# Side-chain swaps in a nanobody against a Lumosvirus protein

The target, a Lumosvirus helix-turn-helix DNA binding domain protein: MSITLDDARADLSDKIEEGTECPCCGQFAKVYRVKFPATAVKLMIEMLKQHRNGVQWVHAPTAGPPGGNPVKARHWGLIEPMPDAVREDGSKRVGLWRLTTNGYAFVRGMLNVPKYANLFNNECLGLDASEGYVSAEEALGHNFNYRELMAGV

The starting nanobody: QVQLVESGGGSAQPGGSLRLSCAVSGSISKDRIVGWFRQAPGKQRELVARIFSLLGFANYADSVKGRFTISRDNGWNTVYLQSNSLKPEDSAVYYCNVFFVIDPDYEPVFYWGQGTQVTVSS

Computed backbone of the complex, before any changes:
């Protein structure tokens, strides 16, 4: 019997504050509830500016604010990484992302997203709306001014 | 080209229910947003509900939250609005909408259906 994503999410919700060690490898395995980060909004606004200037794939480490992990927006389906990015020397080209349609809509204030995501080994098990939804402006908080940032878009 | 056809409108008593359907045809990106809007006479068109194709979560207008549910089939060929506990103020023409952005300019593209009338008697 296969376990669905919904079944796995329900099971892990009961264990969200609890951790366990993998009996095979000994790694500590715990579900982390992650709040949608303000730095992700800052990154996505900059991505939209670059998209509108013809830049299809945006280098997130350069475009985003220092600190945090703004590419966590990927867990909400708002950004996606460039597939098969390889440099001329054969090394993998990393850090390239673009907004999805959902990301565009979120940045423009056309949708709100669940405030939290449940992560396991950096993979999203599901989104958690139990504490509500958040807009881009709300998630950005008081450290940035949403209207000032969007004025250049 | 994308075509949207609404159905399921009609008359209801206060407290009644209607299920609206939107058949979506044509070649569109799976990275899209589908929603329901409504417009009463003399009013501006307003958002009722949106469903997000990638994660399946939805946003609702405060006026319908807890009463209306947006859903879709697995292929995203049909989107539904289950409208329960209907009130006379829910009377409007209901429009299905599809939205997505196109590379490289990230221009939004909107497609609208012709609408279906919902009338809730007083």
């Amino acid at each position: 019997m296969s376990i669905t994503l919904d079944d796995a999410r329900a099971d892990l919700s009961d264990k969200i504050e609890e951790g366990t060690e993998c009996p095979c490898c000994g790694q500590f395995a715990k579900v982390y509830r992650v709040k949608f980060p303000a730095t992700a909004v800052k990154l996505m606004i900059e991505m939209l500016k670059q998209h509108r200037n013809g830049v299809q794939w945006v280098h997130a480490p350069t475009a985003g604010p220092p600190g945090g992990n703004p590419v966590k927006a990927r867990h909400w389906g708002l950004i996606e990484p460039m597939p098969d990015a390889v440099r001329e020397d054969g090394s993998k080209r990393v850090g390239l992302w673009r907004l999805t349609t959902n990301g565009y809509a979120f940045v423009r204030g056309m949708l709100n997203v669940p405030k939290y995501a449940n992560l396991f080994n950096n993979e999203c098990l599901g989104l958690d709306a139990s504490e509500g939804y958040v807009s881009a402006e709300e998630a950005l908080g008081h450290n940035f001014n949403y209207r000032e940032l969007m004025a250049g878009v | 080209q994308v075509q949207l056809v609404e159905s399921g409108g009609g008359s209801a008593q206060p407290g009644g229910s209607l299920r609206l359907s939107c058949a979506v045809s044509g070649s569109i990106s799976k990275d899209r947003i589908v929603g329901w809007f409504r417009q009463a006479p003399g009013k501006q068109r307003e958002l009722v509900a949106r469903i997000f194709s990638l994660l399946g979560f939805a946003n609702y207008a405060d006026s319908v939250k807890g009463r209306f549910t947006i859903s879709r089939d697995n292929g995203w060929n049909t989107v539904y609005l289950q409208s329960n506990s209907l009130k006379p103020e829910d009377s409007a023409v209901y429009y299905c909408n599809v939205f997505f952005v196109i590379d490289p300019d990230y221009e939004p593209v909107f497609y609208w259906g012709q609408g279906t009338q919902v009338t809730v008697s007083s």

The site spans the target's helical residues His51, Thr101 and Tyr104, strand residues Arg98, Leu99 and Leu127, and loops including Met110 to Pro114. Numbering is sequential along each chain rather than by antibody convention. All structures and binding effects here are inferred by computation, not observed. Each variant is made from, and compared with, the current lead, initially the starting nanobody.

## Asn59Phe + Tyr106Ser

Q: Asn59 (CDR2) hydrogen-bonds to the target's Asn112 backbone. Tyr106 (CDR3) rests against target His51 and Leu99, bonding to the latter's backbone. Is this pair's predicted effect on affinity positive, negative, or null?

A: Strongly negative, and no reliable pose emerges. Either swap could be responsible.

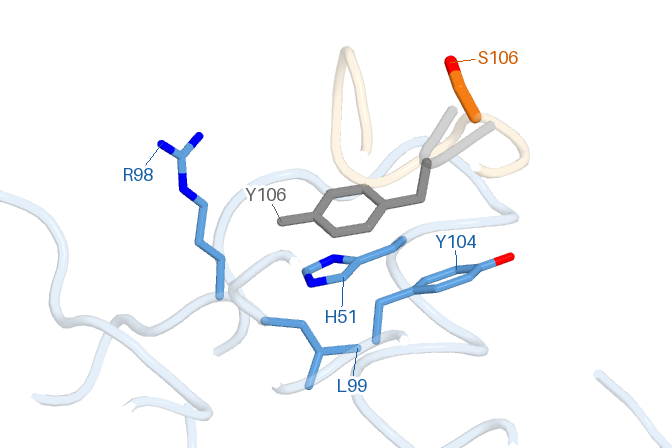
Tyr106Ser near target His51 and Leu99, with the old side chain gray, the new one orange and target residues blue. Each close-up shows one of several predicted models, with close polar atoms joined by dashes; the text goes by what most predictions agree on, which may be fewer bonds.

## Leu55Arg + Phe57Met

Q: In CDR2, Leu55 touches target Trp76 and Leu127, and Phe57 touches target Pro114 and Leu127. Good or bad for predicted binding?

A: Neither, so the lead stays. Arg55 still meets target Trp76 and hydrogen-bonds to the His75 backbone. Met57 keeps both partners and adds target Val113, suggesting that a flexible hydrophobic chain can replace the ring.

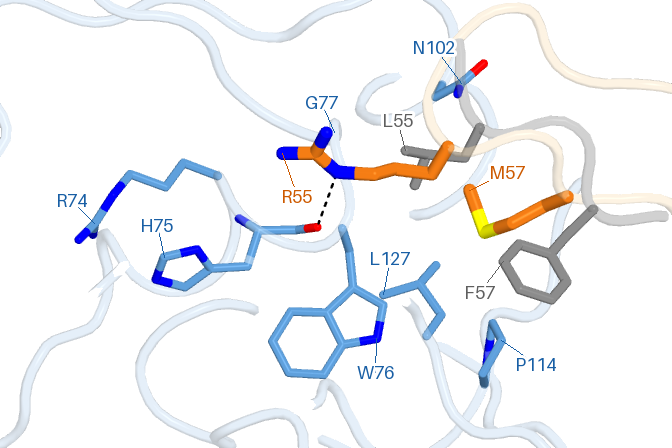
Leu55Arg + Phe57Met near target His75, Trp76, Pro114 and Leu127.

## Asp31Leu + Leu55Ile

Q: Asp31 (CDR1) touches target Thr100 and hydrogen-bonds to Thr101, while Leu55 meets target Trp76 and Leu127. These swaps would impair predicted recognition. True?

A: True, severely, and the binder's placement becomes uncertain. Leucine's side chain cannot hydrogen-bond, a plausible cause, though Ile55 may contribute.

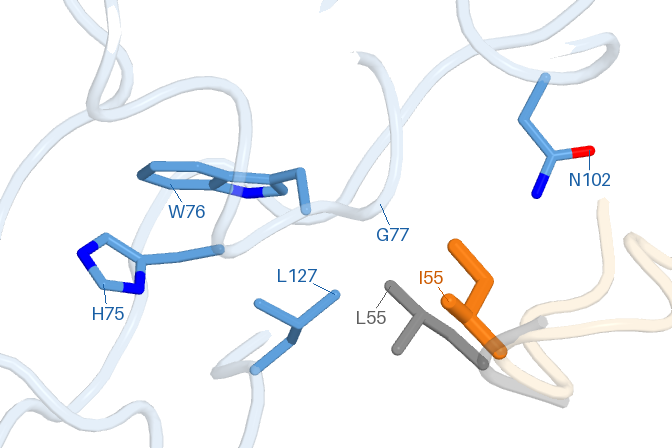
Leu55Ile near target Trp76 and Leu127, with the variant laid onto the earlier pose.

## Tyr106Asn

Q: Tyr106 lies against target His51 and Leu99. Does asparagine have a positive, negative, or null effect on modelled affinity?

A: Negative, with no trustworthy pose. Like serine, asparagine is small and polar, so this patch probably needs a ring's broad surface.

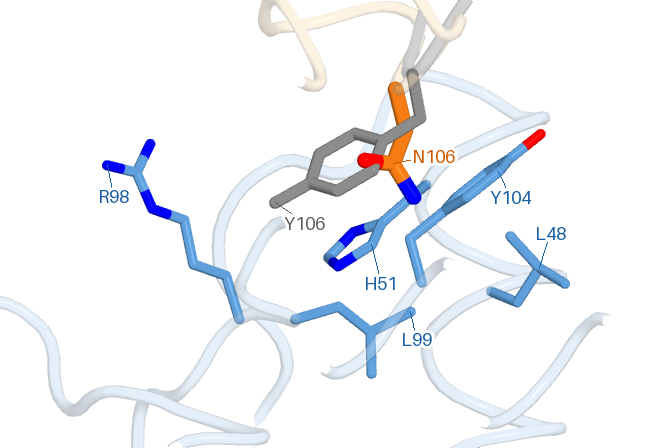
Tyr106Asn near target His51, Leu99 and Tyr104.

## Phe57Lys

Q: Phe57 covers target Pro114 and Leu127. Is lysine good or bad for computed binding?

A: Bad. Lys57 leaves both for target Tyr133. The binder's Leu54 gains target Asn102, but its Asn59 loses the bond to Asn112. A charged tip likely suits this nonpolar patch poorly.

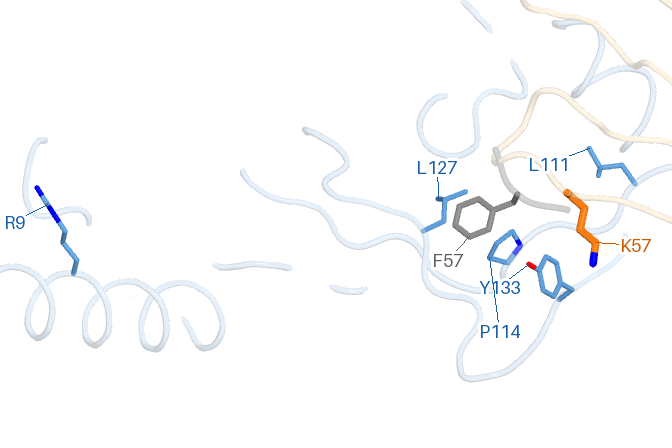
Phe57Lys near target Pro114, Leu127 and Tyr133.

## Lys30Ser + Pro104Asp

Q: Lys30 (CDR1) has no lasting target contact, and Pro104 (CDR3) grazes target His51. Changing them would weaken modelled recognition. True?

A: Not true; it holds steady, and neither swap is kept. Ser30 stays free, Asp104 brushes target Gln56, and the binder's Asp103 loses its bond to Gln56. Both positions seem peripheral.

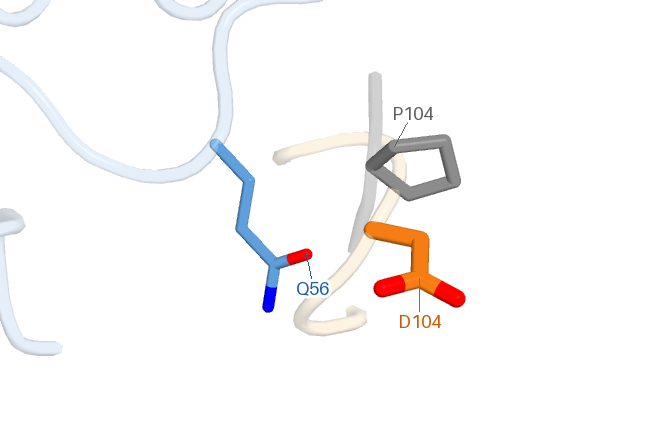
Pro104Asp beside target Gln56.

## Asp31Leu + Pro104Tyr

Q: Asp31 bonds to target Thr101, while Pro104 only skims target His51. Is the expected effect on affinity positive, negative, or null?

A: Heavily negative, without a dependable pose. Leu31 now features in two large losses, which casts suspicion on it, although it is never tested alone.

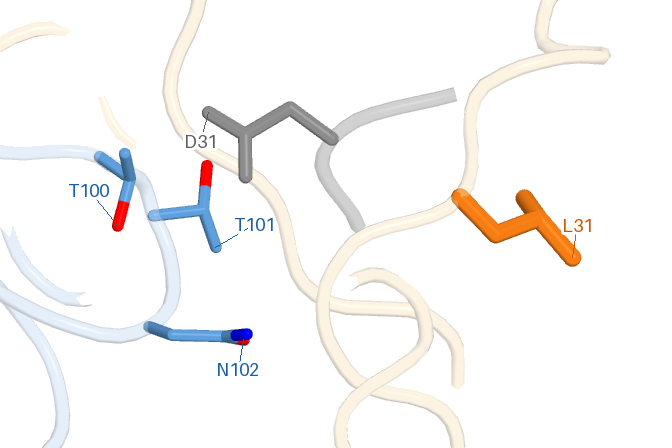
Asp31Leu near target Thr100, Thr101 and Asn102, with the variant laid onto the earlier pose.

## Ala58Ile + Phe99Tyr

Q: Ala58 (CDR2) lightly touches target Tyr133, and Phe99 (CDR3) nestles among target Thr101, Tyr104 and Met110. Good or bad for predicted binding?

A: Very bad, and the docking is unresolved. A hydroxyl may not fit Phe99's niche, or the bulkier Ile58 may disturb CDR2.

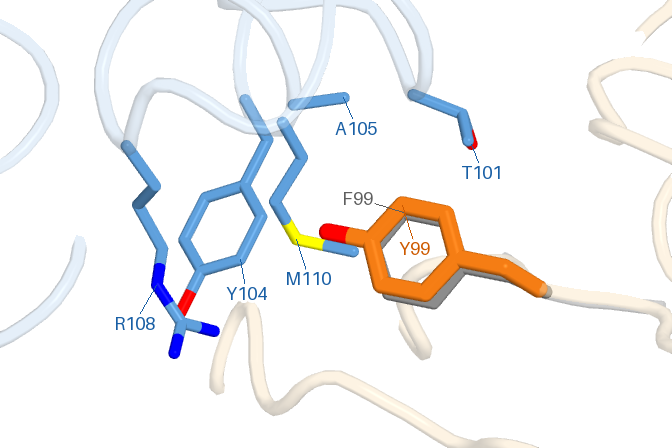
Phe99Tyr near target Thr101, Tyr104 and Met110.

## Phe57Arg

Q: Phe57 sits on target Pro114 and Leu127. Arginine here would impair computed recognition. True?

A: True. Arg57 shifts to target Leu111 and Tyr133, hydrogen-bonding to the latter, while the binder's Arg50 and Asn59 lose their bonds to the target backbone. As with lysine, charge seems to draw the side chain off its patch.

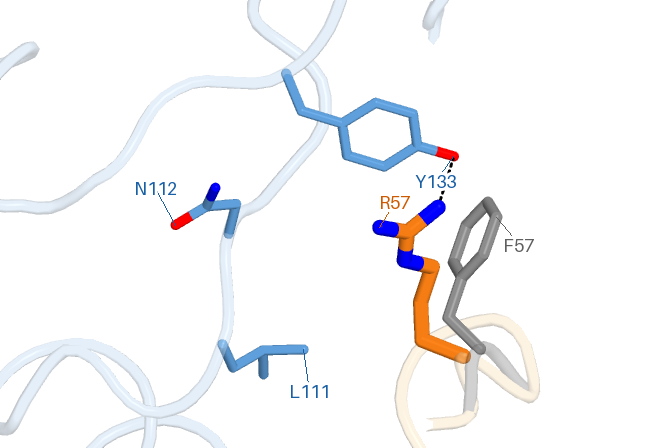
Phe57Arg near target Leu111, Asn112 and Tyr133, with the old binder laid onto the new pose.

## Phe100Tyr + Tyr106Phe

Q: Phe100 (CDR3) grazes target Thr101. Tyr106 contacts target His51 and bonds to the Leu99 backbone. Is the predicted effect on affinity positive, negative, or null?

A: Positive, and this becomes the current lead. Tyr100 still only grazes Thr101. Phe106 gives up the hydrogen bond but touches target Leu48, His51, Leu99 and Tyr104. The ring appears to matter more than its hydroxyl, though the swaps' contributions cannot be separated.

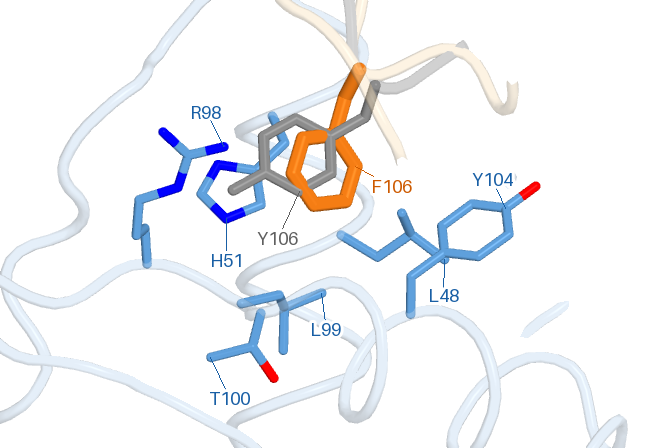
Tyr106Phe among target Leu48, His51, Leu99 and Tyr104.

## Arg50Trp + Glu107Tyr

Q: Arg50 (CDR2) hydrogen-bonds to the target's Met110 backbone, and Glu107 (CDR3) forms a salt bridge with target Arg52. Good or bad for modelled binding?

A: Very bad, with no credible pose. Two charged residues with polar partners become bulky rings, and either change might explain it.

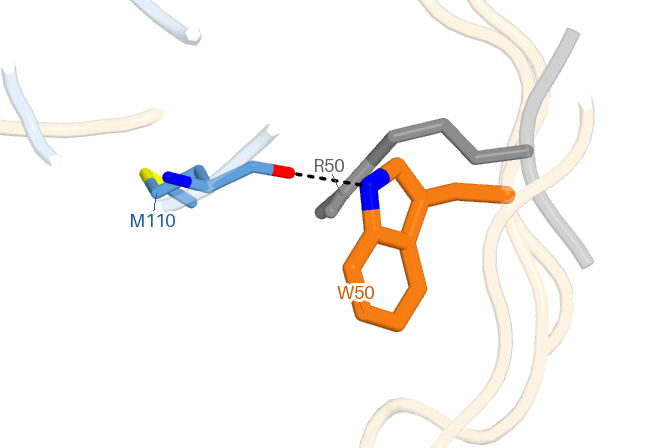
Arg50Trp beside target Met110.

## Phe57Met + Phe106Trp

Q: Phe57 now touches target Val113, Pro114, Leu127 and Tyr133, and Phe106 touches target Leu48, His51, Leu99 and Tyr104. These swaps would harm predicted recognition. True?

A: Not true; it stays about level, and the lead stands. Met57 retains Pro114 and Leu127. Trp106 meets target His51, Arg98 and Leu99 and hydrogen-bonds to Gln56, while the binder's Pro108 leaves target Tyr104. Gains and losses may cancel.

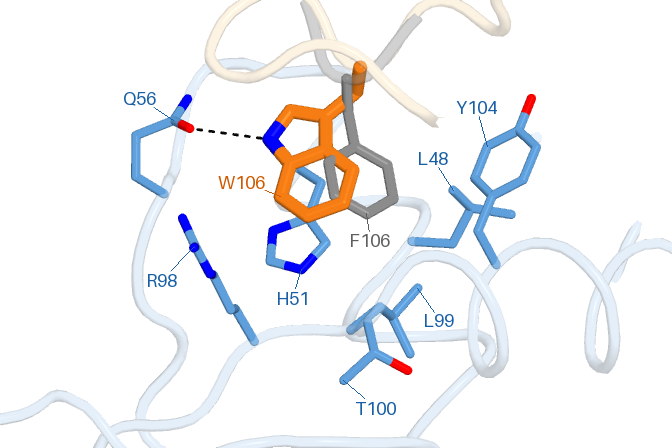
Phe106Trp near target His51, Gln56, Arg98 and Leu99.

## Leu54Val

Q: Leu54 (CDR2) brushes target Gly77, Thr100 and Asn102. Is valine's effect on computed affinity positive, negative, or null?

A: Positive, so Val54 joins the current lead. It has no persistent target contact, while the binder's Asn59 gains target Leu111. A shorter side chain may let the loop settle, but the contacts explain little.

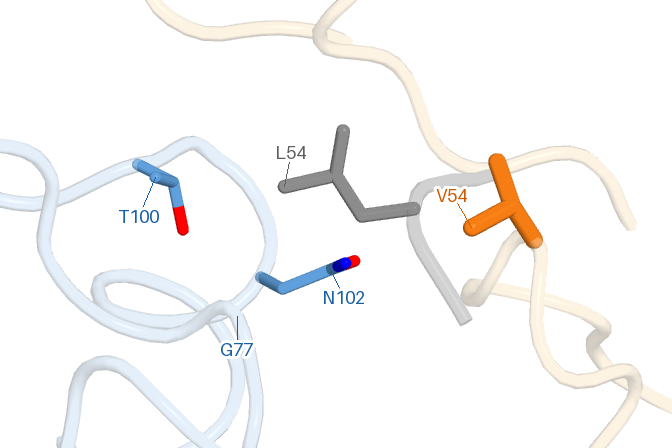
Leu54Val near target Gly77, Thr100 and Asn102.

## Ile33Leu + Asp103Lys

Q: Ile33 (CDR1) lies against target Thr101 and Asn102. Asp103 (CDR3) hydrogen-bonds to target Gln56 and forms a salt bridge with Arg98. Good or bad for predicted binding?

A: Good, and both carry forward. Leu33 makes only light contacts, and Lys103 lies along target Arg98 despite their like charges. The binder's Phe52 gains target Val113 and Tyr133, and Pro104 gains Gln56, while Phe106 loses Leu48 and Tyr104. Repacking may outweigh the lost salt bridge, but neither swap is isolated.

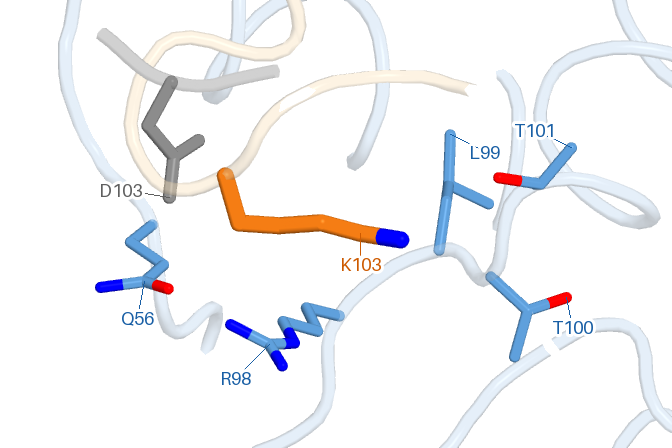
Asp103Lys near target Gln56 and Arg98.

## Asp31Arg + Pro108Asp

Q: Asp31 hydrogen-bonds to target Thr101, and Pro108 (CDR3) skims target Tyr104. This pair would impair modelled recognition. True?

A: True, badly. Salt bridges form from Arg31 to target Glu80 and from Asp108 to target Arg108. Yet position 31 keeps only its own backbone's bond to Thr101, both Arg31 and Lys103 crowd the positive target Arg98, and the binder's Phe52 loses Val113 and Tyr133. The new bridges apparently cannot repay these costs.

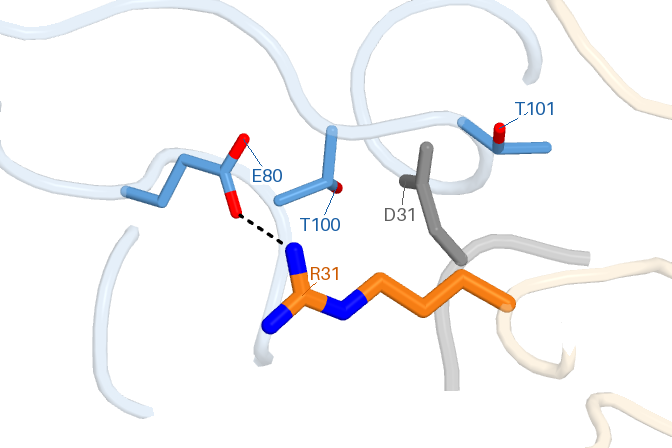
Asp31Arg near target Glu80, Thr100 and Thr101.

## What the target wants

The best design carries Ile33Leu + Leu54Val + Phe100Tyr + Asp103Lys + Tyr106Phe. It is predicted to bind far better than the start, with a confidently modelled interface.

Its sequence: QVQLVESGGGSAQPGGSLRLSCAVSGSISKDRLVGWFRQAPGKQRELVARIFSVLGFANYADSVKGRFTISRDNGWNTVYLQSNSLKPEDSAVYYCNVFYVIKPDFEPVFYWGQGTQVTVSS

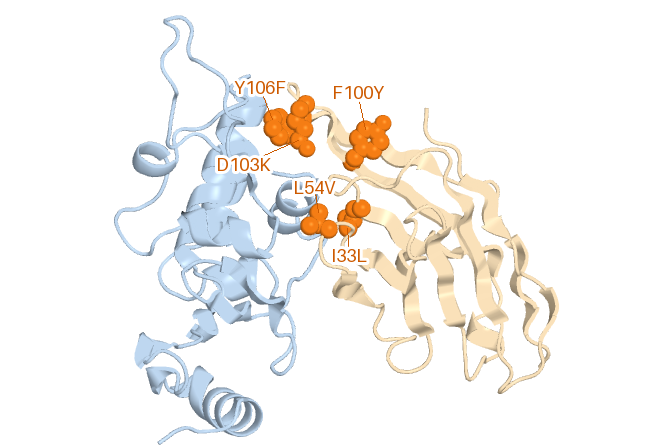
The final complex, with the target pale blue, the binder pale orange and changed side chains as orange spheres.

The predictions favor hydrogen bonds to target Thr101 from the binder's Asp31 and Val101 backbone, and to the target's Met110 and Asn112 backbones from Arg50 and Asn59. They favor an aromatic ring at binder position 106 against target His51 and Leu99, and phenylalanine or methionine at 57 over target Pro114 and Leu127. The binder's Phe52, Phe99 and Phe110 supply further nonpolar contact around target Tyr104, Met110 and Leu111. Valine is preferred to leucine at 54, and 103 need not be acidic.

They disfavor positive charge at 57 and small polar residues at 106. Replacing Asp31, Arg50, Asn59 or Phe99 also looks risky, though that evidence comes only from paired swaps.